# Side-chain changes in a minibinder against the minor tail protein

The site on the minor tail protein mixes nonpolar side chains with acidic groups and exposed backbone, distributed over helices and loops. A binder must cover the nonpolar surface without leaving buried polar groups unpaired. Here a 94-residue helical minibinder was changed stepwise, and each variant was compared with the best design so far, called the template. All structures were predicted, and the binding outcomes were computed from them rather than measured.

Target sequence, possibly a single domain: MTESDFGMTPDTADDNPVNTFPPNVFPLGAAVTVAYGSNERPFCTLGNLYRILGYLTGEVPGADDINSVIAECRHHVTHQLPTDMRTENPPPPPGDDVADIAWLGTVIGKYGPRITLTAMPGSPNNPTASDTTEGSTDA

Starting binder: NIHTEVFRLLIGHARFLILYIEGLIAKATNPKVKKKLKKIRDKVKEIKKELEEELKKFKKGERTKKEASDFFKKIILRMFELESILDKIINRYF

Folding the sequences together gives this model.
């Protein structure tokens, strides 16, 4: 691993630990991590956190950038959660990991284990992205 | 501090994974599946302990930034490996 100061680059995932989904589909817990979580309060595996942030922005973040990228994406992801989820099933207060796991199981059961997301505005993965770089395949 | 944030990220994910696996152990009815899950959980607990010990050394100034970064790369790869094994168990038995 010679490309990143703090972690994984795309070439270190040769055995693709979690790639059983279409590129724009994620475990609900990954979306919840962006919408409500943080470095200290994840609701998904590390592999899916890297994958969702890489999809949303077009570039897989370094481990030291995770928290800031979550914050950048939070509003966009929160508005894609099931319509009534925020009002009828808010997450528990932080500080009780057992409650967090129980809550995650509840919302997965109610809203499904997977969610389809659109990428950030301006991202190469967003179909409404600007055409200033039309034909570009890399973000 | 950026390095402290990476330690928090990795410790938090190890903690999440331990609790998640403990839930799966409780739901599993097959003793062989329980044993496999316990083995993964114990390896994640080992990683969490290594992270906590390394954080102490980093705070004492006993680790350079490069040494911490090299440590993070190794931990992240080990976490990915365990998550991949866990996904295979879930797909096969759940």
């Amino acid at each position: 691993m010679t490309e990143s100061d703090f972690g994984m680059t795309p070439d270190t995932a040769d055995d693709n630990p979690v790639n059983t989904f279409p590129p724009n589909v994620f475990p609900l817990g990954a979306a919840v991590t962006v919408a409500y979580g943080s470095n200290e309060r994840p609701f998904c595996t590390l592999g899916n956190l890297y994958r969702i942030l890489g999809y949303l922005t077009g570039e897989v973040p370094g481990a030291d950038d995770i928290n800031s990228v979550i914050a950048e994406c939070r509003h966009h992801v929160t508005h894609q959660l099931p319509t009534d989820m925020r009002t009828e099933n808010p997450p528990p207060p932080p500080g009780d990991d057992v409650a967090d796991i129980a809550w995650l199981g509840t919302v997965i059961g109610k809203y499904g284990p997977r969610i389809t997301l659109t990428a950030m505005p301006g991202s190469p993965n967003n179909p409404t992205a600007s055409d200033t770089t039309e034909g570009s395949t890399d973000a | 501090n950026i390095h402290t944030e990476v330690f928090r990220l990795l410790i938090g994910h190890a903690r999440f994974l331990i609790l998640y696996i403990e839930g799966l152990i409780a739901k599993a009815t097959n003793p062989k599946v329980k044993k496999k899950l316990k083995k993964i959980r114990d390896k994640v607990k080992e990683i969490k302990k290594e992270l906590e010990e390394e954080l102490k050394k980093f705070k004492k100034g006993e680790r350079t930034k490069k040494e911490a970064s090299d440590f993070f790369k190794k931990i992240i790869l080990r976490m990915f490996e365990l998550e991949s094994i866990l996904d295979k168990i879930i797909n096969r038995y759940f």

## Variant 1

The predicted verdict on Phe80→Tyr + Glu83→Ala was greatly reduced binding. In the binder's third helix, Phe80 had rested against target Leu46, Gly47 and Tyr50, while Glu83 hydrogen-bonded to the backbone of the first two. The binder shifted, Tyr80 retained only Gly47, and alanine could not form those bonds. Either change may have contributed.

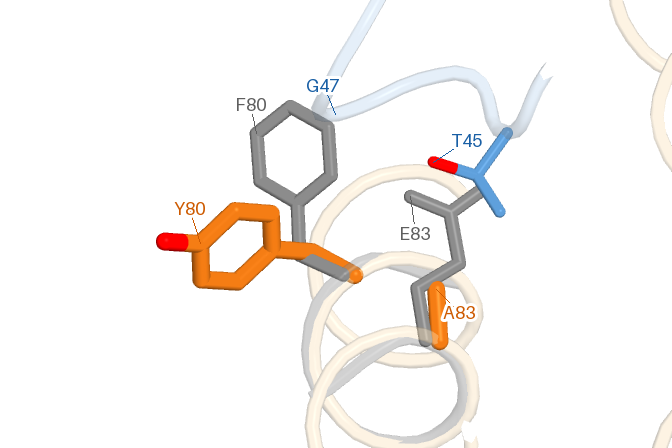
Phe80→Tyr + Glu83→Ala near target Thr45 and Gly47, with the old binder overlaid on the new pose (old side chains gray, new orange, target residues blue). Dashes in these pictures mark polar contacts in a single prediction; only those that persist from model to model count as bonds in the text.

## Variant 2

The Phe80→Tyr + Asp87→Glu pair was predicted to hurt binding. Tyr80 again lacked the contact with target Tyr50, suggesting that the added hydroxyl fitted poorly. Further along the third helix, Asp87 had no stable partner, and Glu87 only grazed target Phe21 and Asn48.

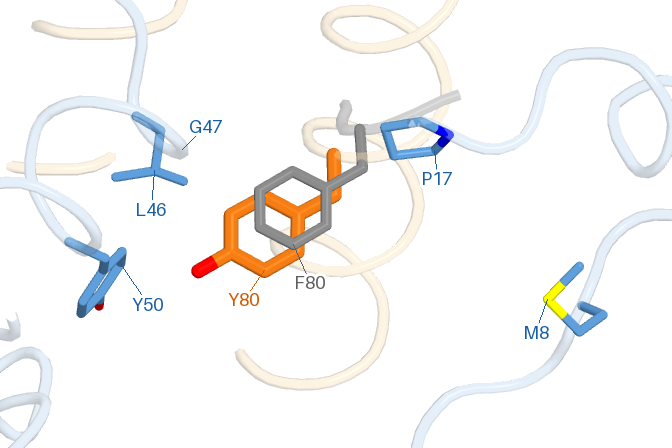
Phe80→Tyr near target Leu46, Gly47 and Tyr50.

## Variant 3

With Ile2→Leu + Leu9→Phe, the binder ranked alongside the template in predicted binding. In the first helix, Phe9 kept target Asn39, Leu46 and Ala63 and exchanged Ile66 for Leu49, so a ring apparently fitted. Near the binder's N-terminus, Leu2 loosened the contact with target Asp64. Binder His13 lost its hydrogen bond to the target Leu46 backbone without evident net cost.

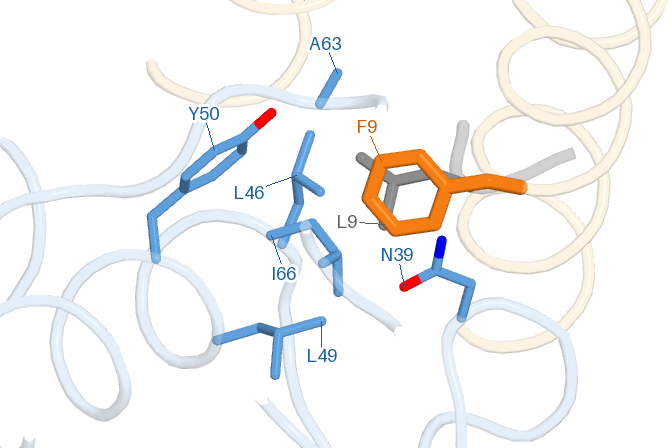
Leu9→Phe among target Asn39, Leu46, Leu49, Ala63 and Ile66.

## Variant 4

Of the template and the Leu9→Met + Phe80→Tyr variant, the better predicted binder was the template, by a wide margin. Met9 lost target Ala63 and Ile66, and Tyr80 lost target Tyr50. Every variant carrying Tyr80 had fared worse, which implicated the hydroxyl, although it was never tested alone.

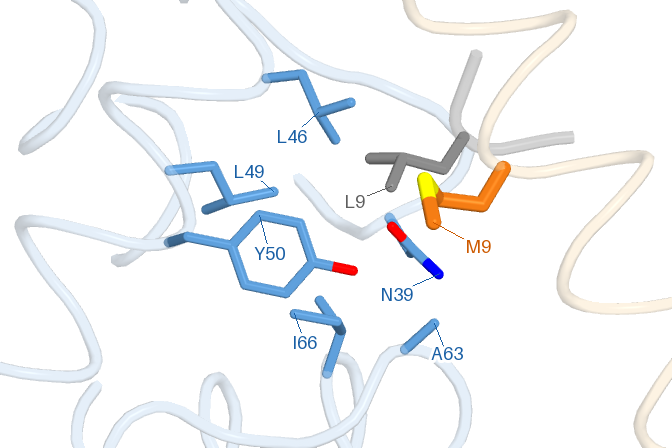
Leu9→Met near target Asn39, Leu46, Ala63 and Ile66.

## Variant 5

For Arg8→Lys + Arg15→Phe, the prediction was a large loss of binding. No reliable complex emerged. Both positions lay in the first helix, where Arg8 had only brushed target Asn39 and Glu40, but Arg15 had formed a salt bridge with target Asp97. Replacing that charge with an uncharged ring was the likelier cause.

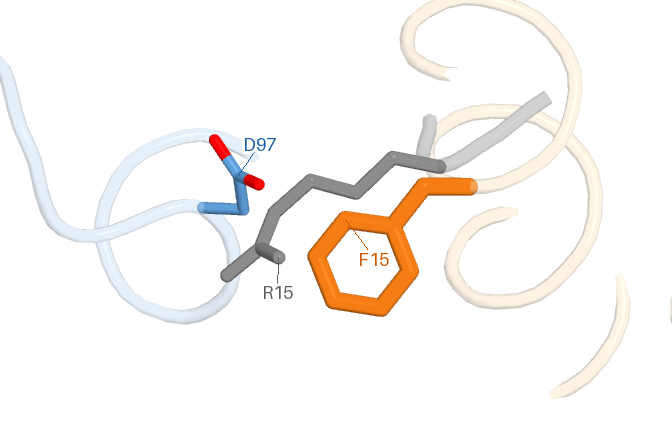
Arg15→Phe beside target Asp97.

## Variant 6

The predicted verdict on Gly12→Arg + His13→Phe was essentially unchanged binding. In the first helix, Phe13 gave up histidine's hydrogen bonds to the backbone of target Cys44 and Leu46 but kept its nonpolar contacts. Arg12, replacing a barely engaged glycine, bonded to the target Glu40 backbone and paired with target Asp97. Gains and losses may have cancelled.

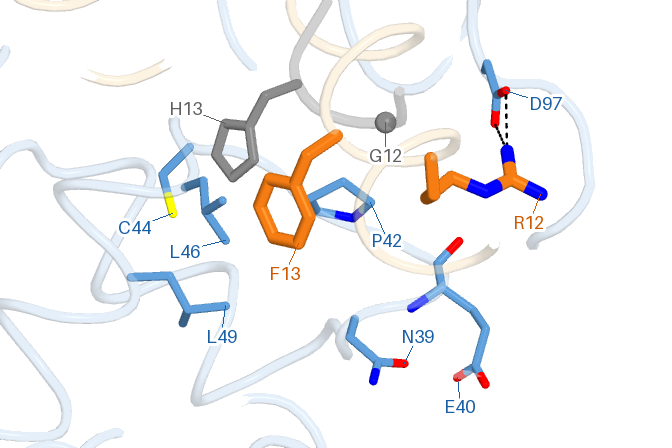
Gly12→Arg + His13→Phe near target Glu40, Pro42, Cys44, Leu46 and Asp97.

## Variant 7

The Glu83→Lys change was predicted to hurt binding severely, and the binder could no longer be placed with confidence. Target Leu46 and Gly47 begin a helix, where backbone NH groups are typically unpaired. The glutamate carboxylate probably accepted hydrogen bonds from them, which a positively charged lysine cannot do.

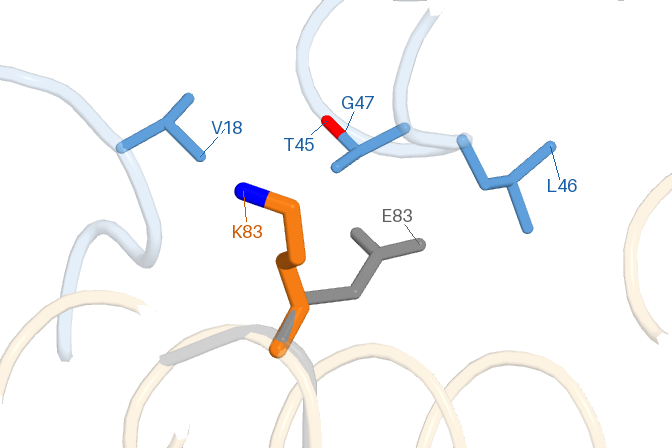
Glu83→Lys, overlaid on the template's pose, near target Thr45, Leu46 and Gly47.

## Variant 8

With Glu83→Met + Asp87→Leu, the binder ranked far below the template in predicted binding. No dependable arrangement was found. Asp87 had no lasting contact to lose, so suspicion fell on Met83, which offered similar length to glutamate but no carboxylate for the target backbone.

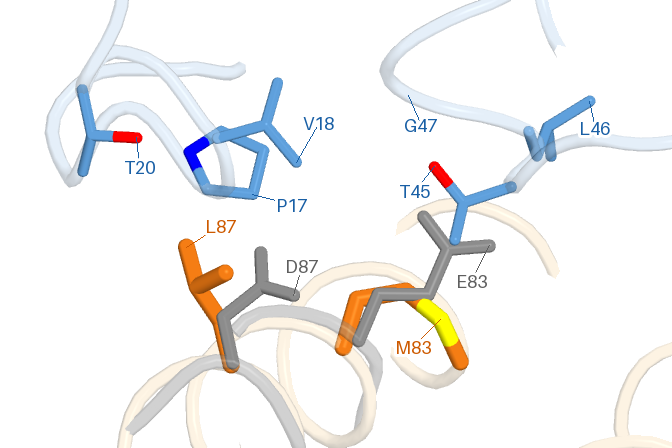
Glu83→Met + Asp87→Leu, overlaid on the template's pose, near target Pro17, Thr45, Leu46 and Gly47.

## Variant 9

Between the template and Val6→Asp + Tyr20→Leu, the better predicted binder was the variant. Val6 had lain against target Ala63 and Asp64, whereas Asp6 hydrogen-bonded to target Asn67. Leu20, further along the first helix, lost tyrosine's faint contact with target Ile101. As the binder moved, its Leu10 reached target Leu46 and its Arg15 bonded to the target Glu40 backbone. This repositioning may explain the gain. Both changes entered the template.

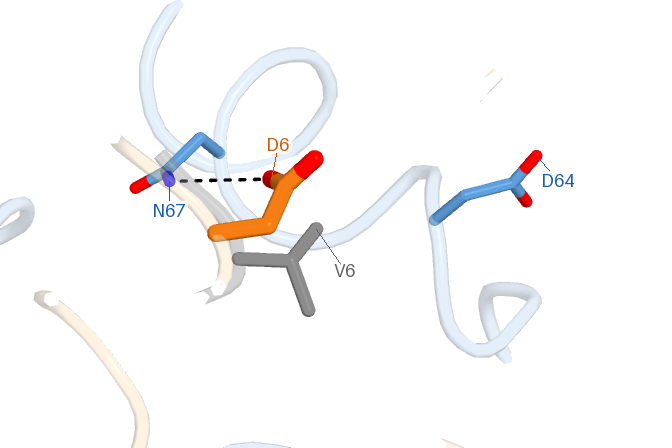
Val6→Asp near target Asp64 and Asn67, with the old binder overlaid on the new pose.

## Variant 10

For Phe16→Arg + Leu19→Gly, the prediction was sharply weaker binding. No credible complex remained. Phe16 had covered target Pro42, Phe43, Cys44, Thr45, Ile101 and Leu104, with Leu19 a turn away against target Asp97 and Ile101. Arginine brought charge to a largely nonpolar patch, while glycine removed a side chain and may have weakened the helix.

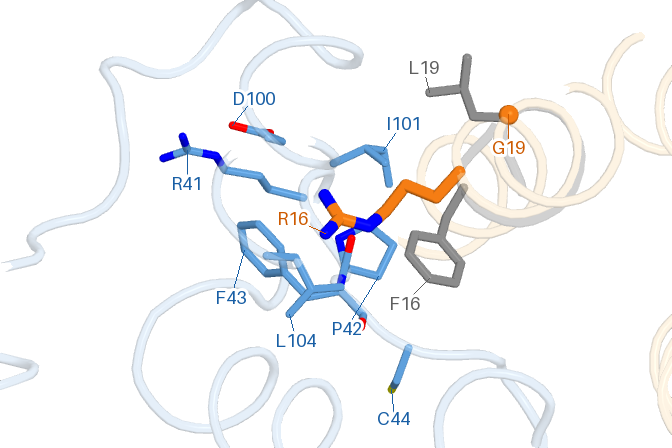
Phe16→Arg + Leu19→Gly, overlaid on the template's pose, near target Pro42, Phe43, Ile101 and Leu104.

## Variant 11

The predicted verdict on Asp87→Phe + Ile90→Val was little change in binding. Asp87 had only skimmed the target's N-terminus, whereas Phe87 lay against target Ala13, Asp15, Asn16 and Pro17, with no evident benefit. Neither residue at position 90 engaged the target consistently.

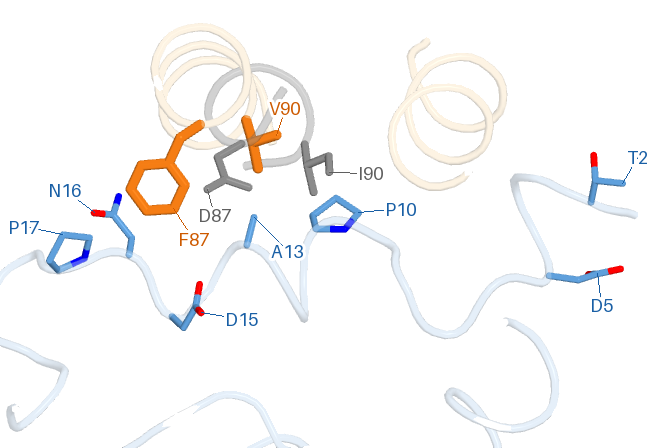
Asp87→Phe + Ile90→Val near target Ala13, Asp15, Asn16 and Pro17.

## Variant 12

The Leu9→Gln change was predicted to be neutral for binding. Leu9 had contacted target Asn39, Ile66 and Asn67. In a different binding arrangement, Gln9 hydrogen-bonded to target Asn39 and Glu40, so polar contacts apparently could replace nonpolar ones here.

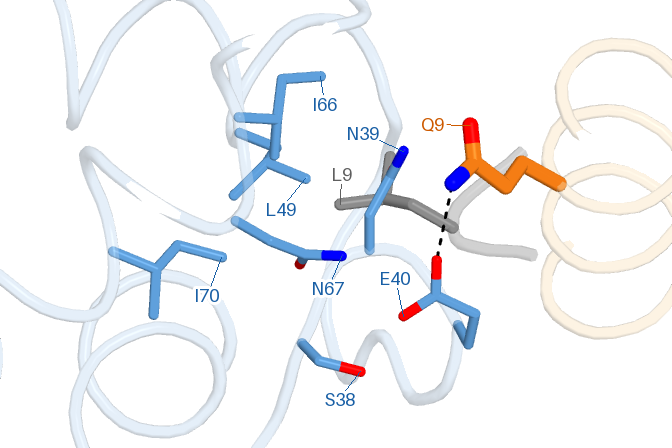
Leu9→Gln near target Asn39, Glu40, Ile66 and Asn67.

## Variant 13

With Asn1→Ser, the binder ranked above the template in predicted binding. Both terminal residues hydrogen-bonded to target Asp64 through their own backbone. The binder moved somewhat, but the contacts did not explain the gain. Ser1 was carried forward.

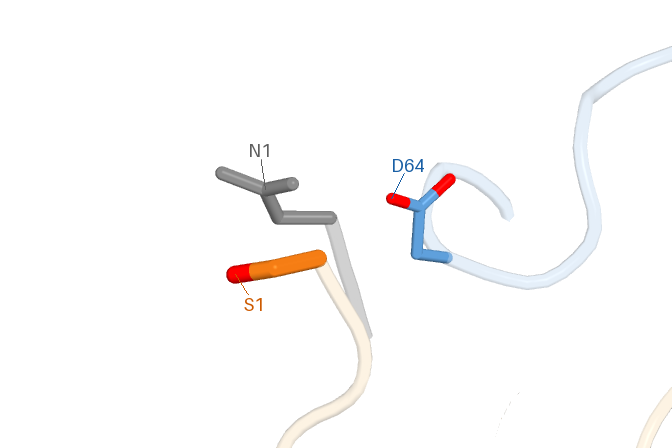
Asn1→Ser beside target Asp64.

## Variant 14

Of the template and the Gly12→Ala variant, neither was the better predicted binder. Gly12 had lightly touched target Glu40 and Pro42, and Ala12 grazed only Glu40. Binder Ser1 and Ile2 left target Asp64, while binder Leu9 settled against target Asn39 and Glu40. The added methyl group appeared to be tolerated.

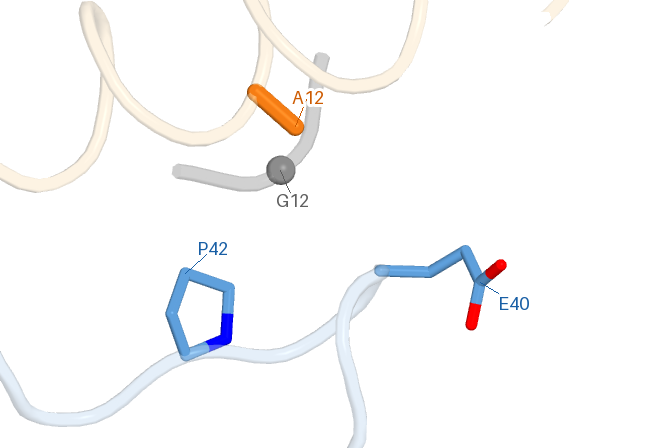
Gly12→Ala near target Glu40 and Pro42.

## Variant 15

For Glu83→Leu, the prediction was a steep fall in binding. The complex could not be modelled reliably. Leucine could not reproduce the hydrogen bonds to the backbone of target Leu46 and Gly47, and this isolated change suggested that nonpolar bulk was no substitute.

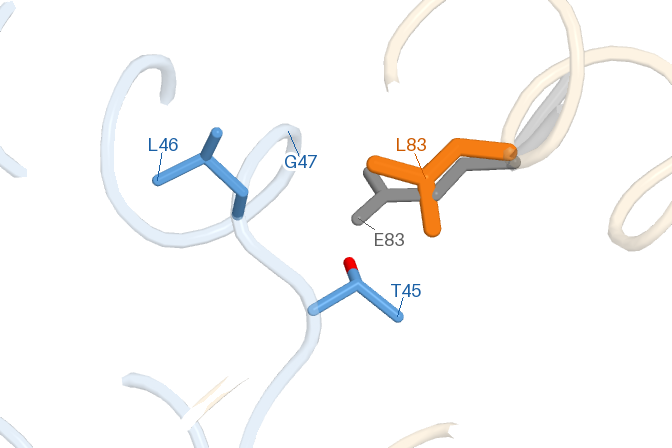
Glu83→Leu, overlaid on the template's pose, near target Thr45, Leu46 and Gly47.

## Variant 16

The predicted verdict on Phe72→Val + Ile76→Lys was improved binding. In the third helix, Phe72 had met target Ala63, and Ile76 had met target Leu46, Tyr50 and Ala63. Val72 disengaged, and Lys76 only brushed Tyr50 and Ala63. The binder shifted, bringing its Leu9 against target Asn39 and Glu40, but the contacts gave no clear reason for the gain. Both changes were retained.

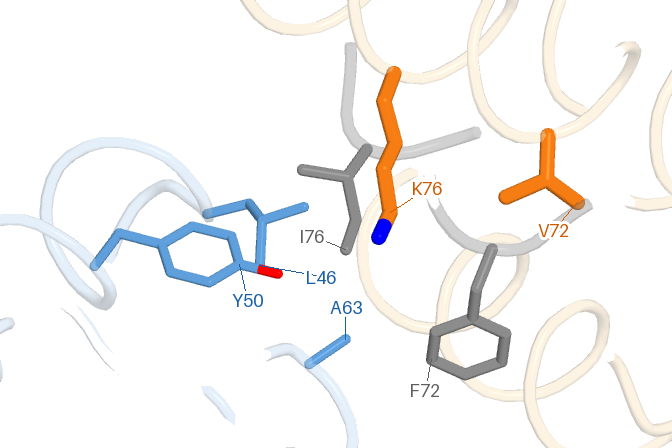
Phe72→Val + Ile76→Lys near target Leu46, Tyr50 and Ala63.

## Variant 17

The Ile40→Val + Asp87→Pro pair was predicted to hurt binding. In the second helix, the shorter Val40 lost isoleucine's contact with target Phe6. Position 87 remained marginal, now grazing target Pro10 instead of Thr45 and Asn48, but proline may have distorted the third helix. Binder His13 also lost its hydrogen bonds to target Asn39.

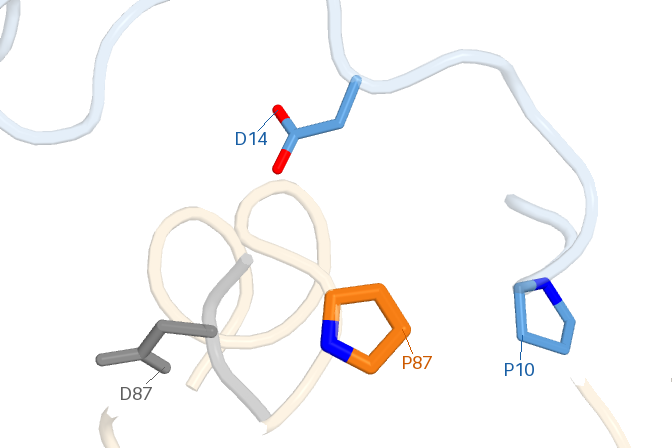
Asp87→Pro near target Pro10 and Asp14, with the old binder overlaid on the new pose.

## Variant 18

With Leu9→Val + Phe16→Leu, the binder ranked level with the template in predicted binding. Val9 drew back from target Asn39 and Glu40. Leu16 kept target Pro42, Phe43, Cys44 and Ile101 but lost Leu104, while binder Leu20 reached target Cys44 and Ile101, perhaps compensating for the smaller side chain.

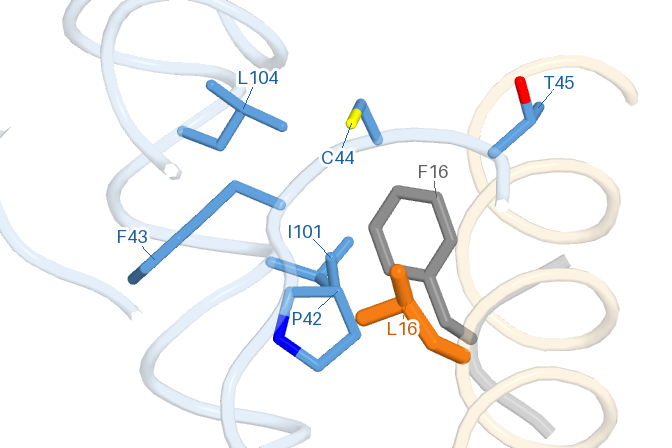
Phe16→Leu among target Pro42, Phe43, Cys44, Ile101 and Leu104.

## The final design

The best design was variant 16, which carried Asn1→Ser + Val6→Asp + Tyr20→Leu + Phe72→Val + Ile76→Lys. Its interface was modelled with confidence, and its predicted binding far exceeded that of the starting binder.

Final binder: SIHTEDFRLLIGHARFLILLIEGLIAKATNPKVKKKLKKIRDKVKEIKKELEEELKKFKKGERTKKEASDFVKKIKLRMFELESILDKIINRYF

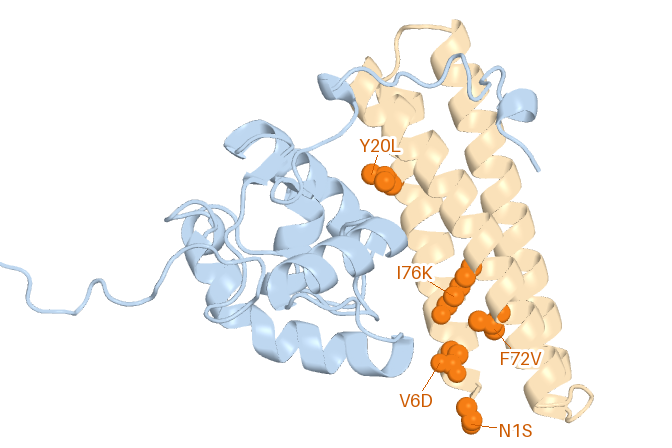
The final complex, with the target pale blue, the binder pale orange and side chains differing from the start as orange spheres.

## What the target wants from a binder

The predictions most clearly favored glutamate at binder position 83, bonded to the backbone of target Leu46 and Gly47. Every replacement fared far worse, including lysine and leucine tested alone. Evidence from paired changes favored phenylalanine over tyrosine at 80, arginine at 15 for target Asp97, and nonpolar side chains at 16 and 19 over the patch around target Ile101. Either phenylalanine or leucine served at 16.

In the final model, binder His13 bonded to target Asn39, and binder Ile40, Leu82 and Ile85 gathered against target Phe6, although their separate contributions were not established. Binder positions 9 and 12 tolerated varied side chains, and large nonpolar residues were unnecessary at 72 and 76. The predictions argued against removing the carboxylate at 83 and, less directly, against losing the charge at 15, putting charge at 16 or glycine at 19, and introducing proline at 87.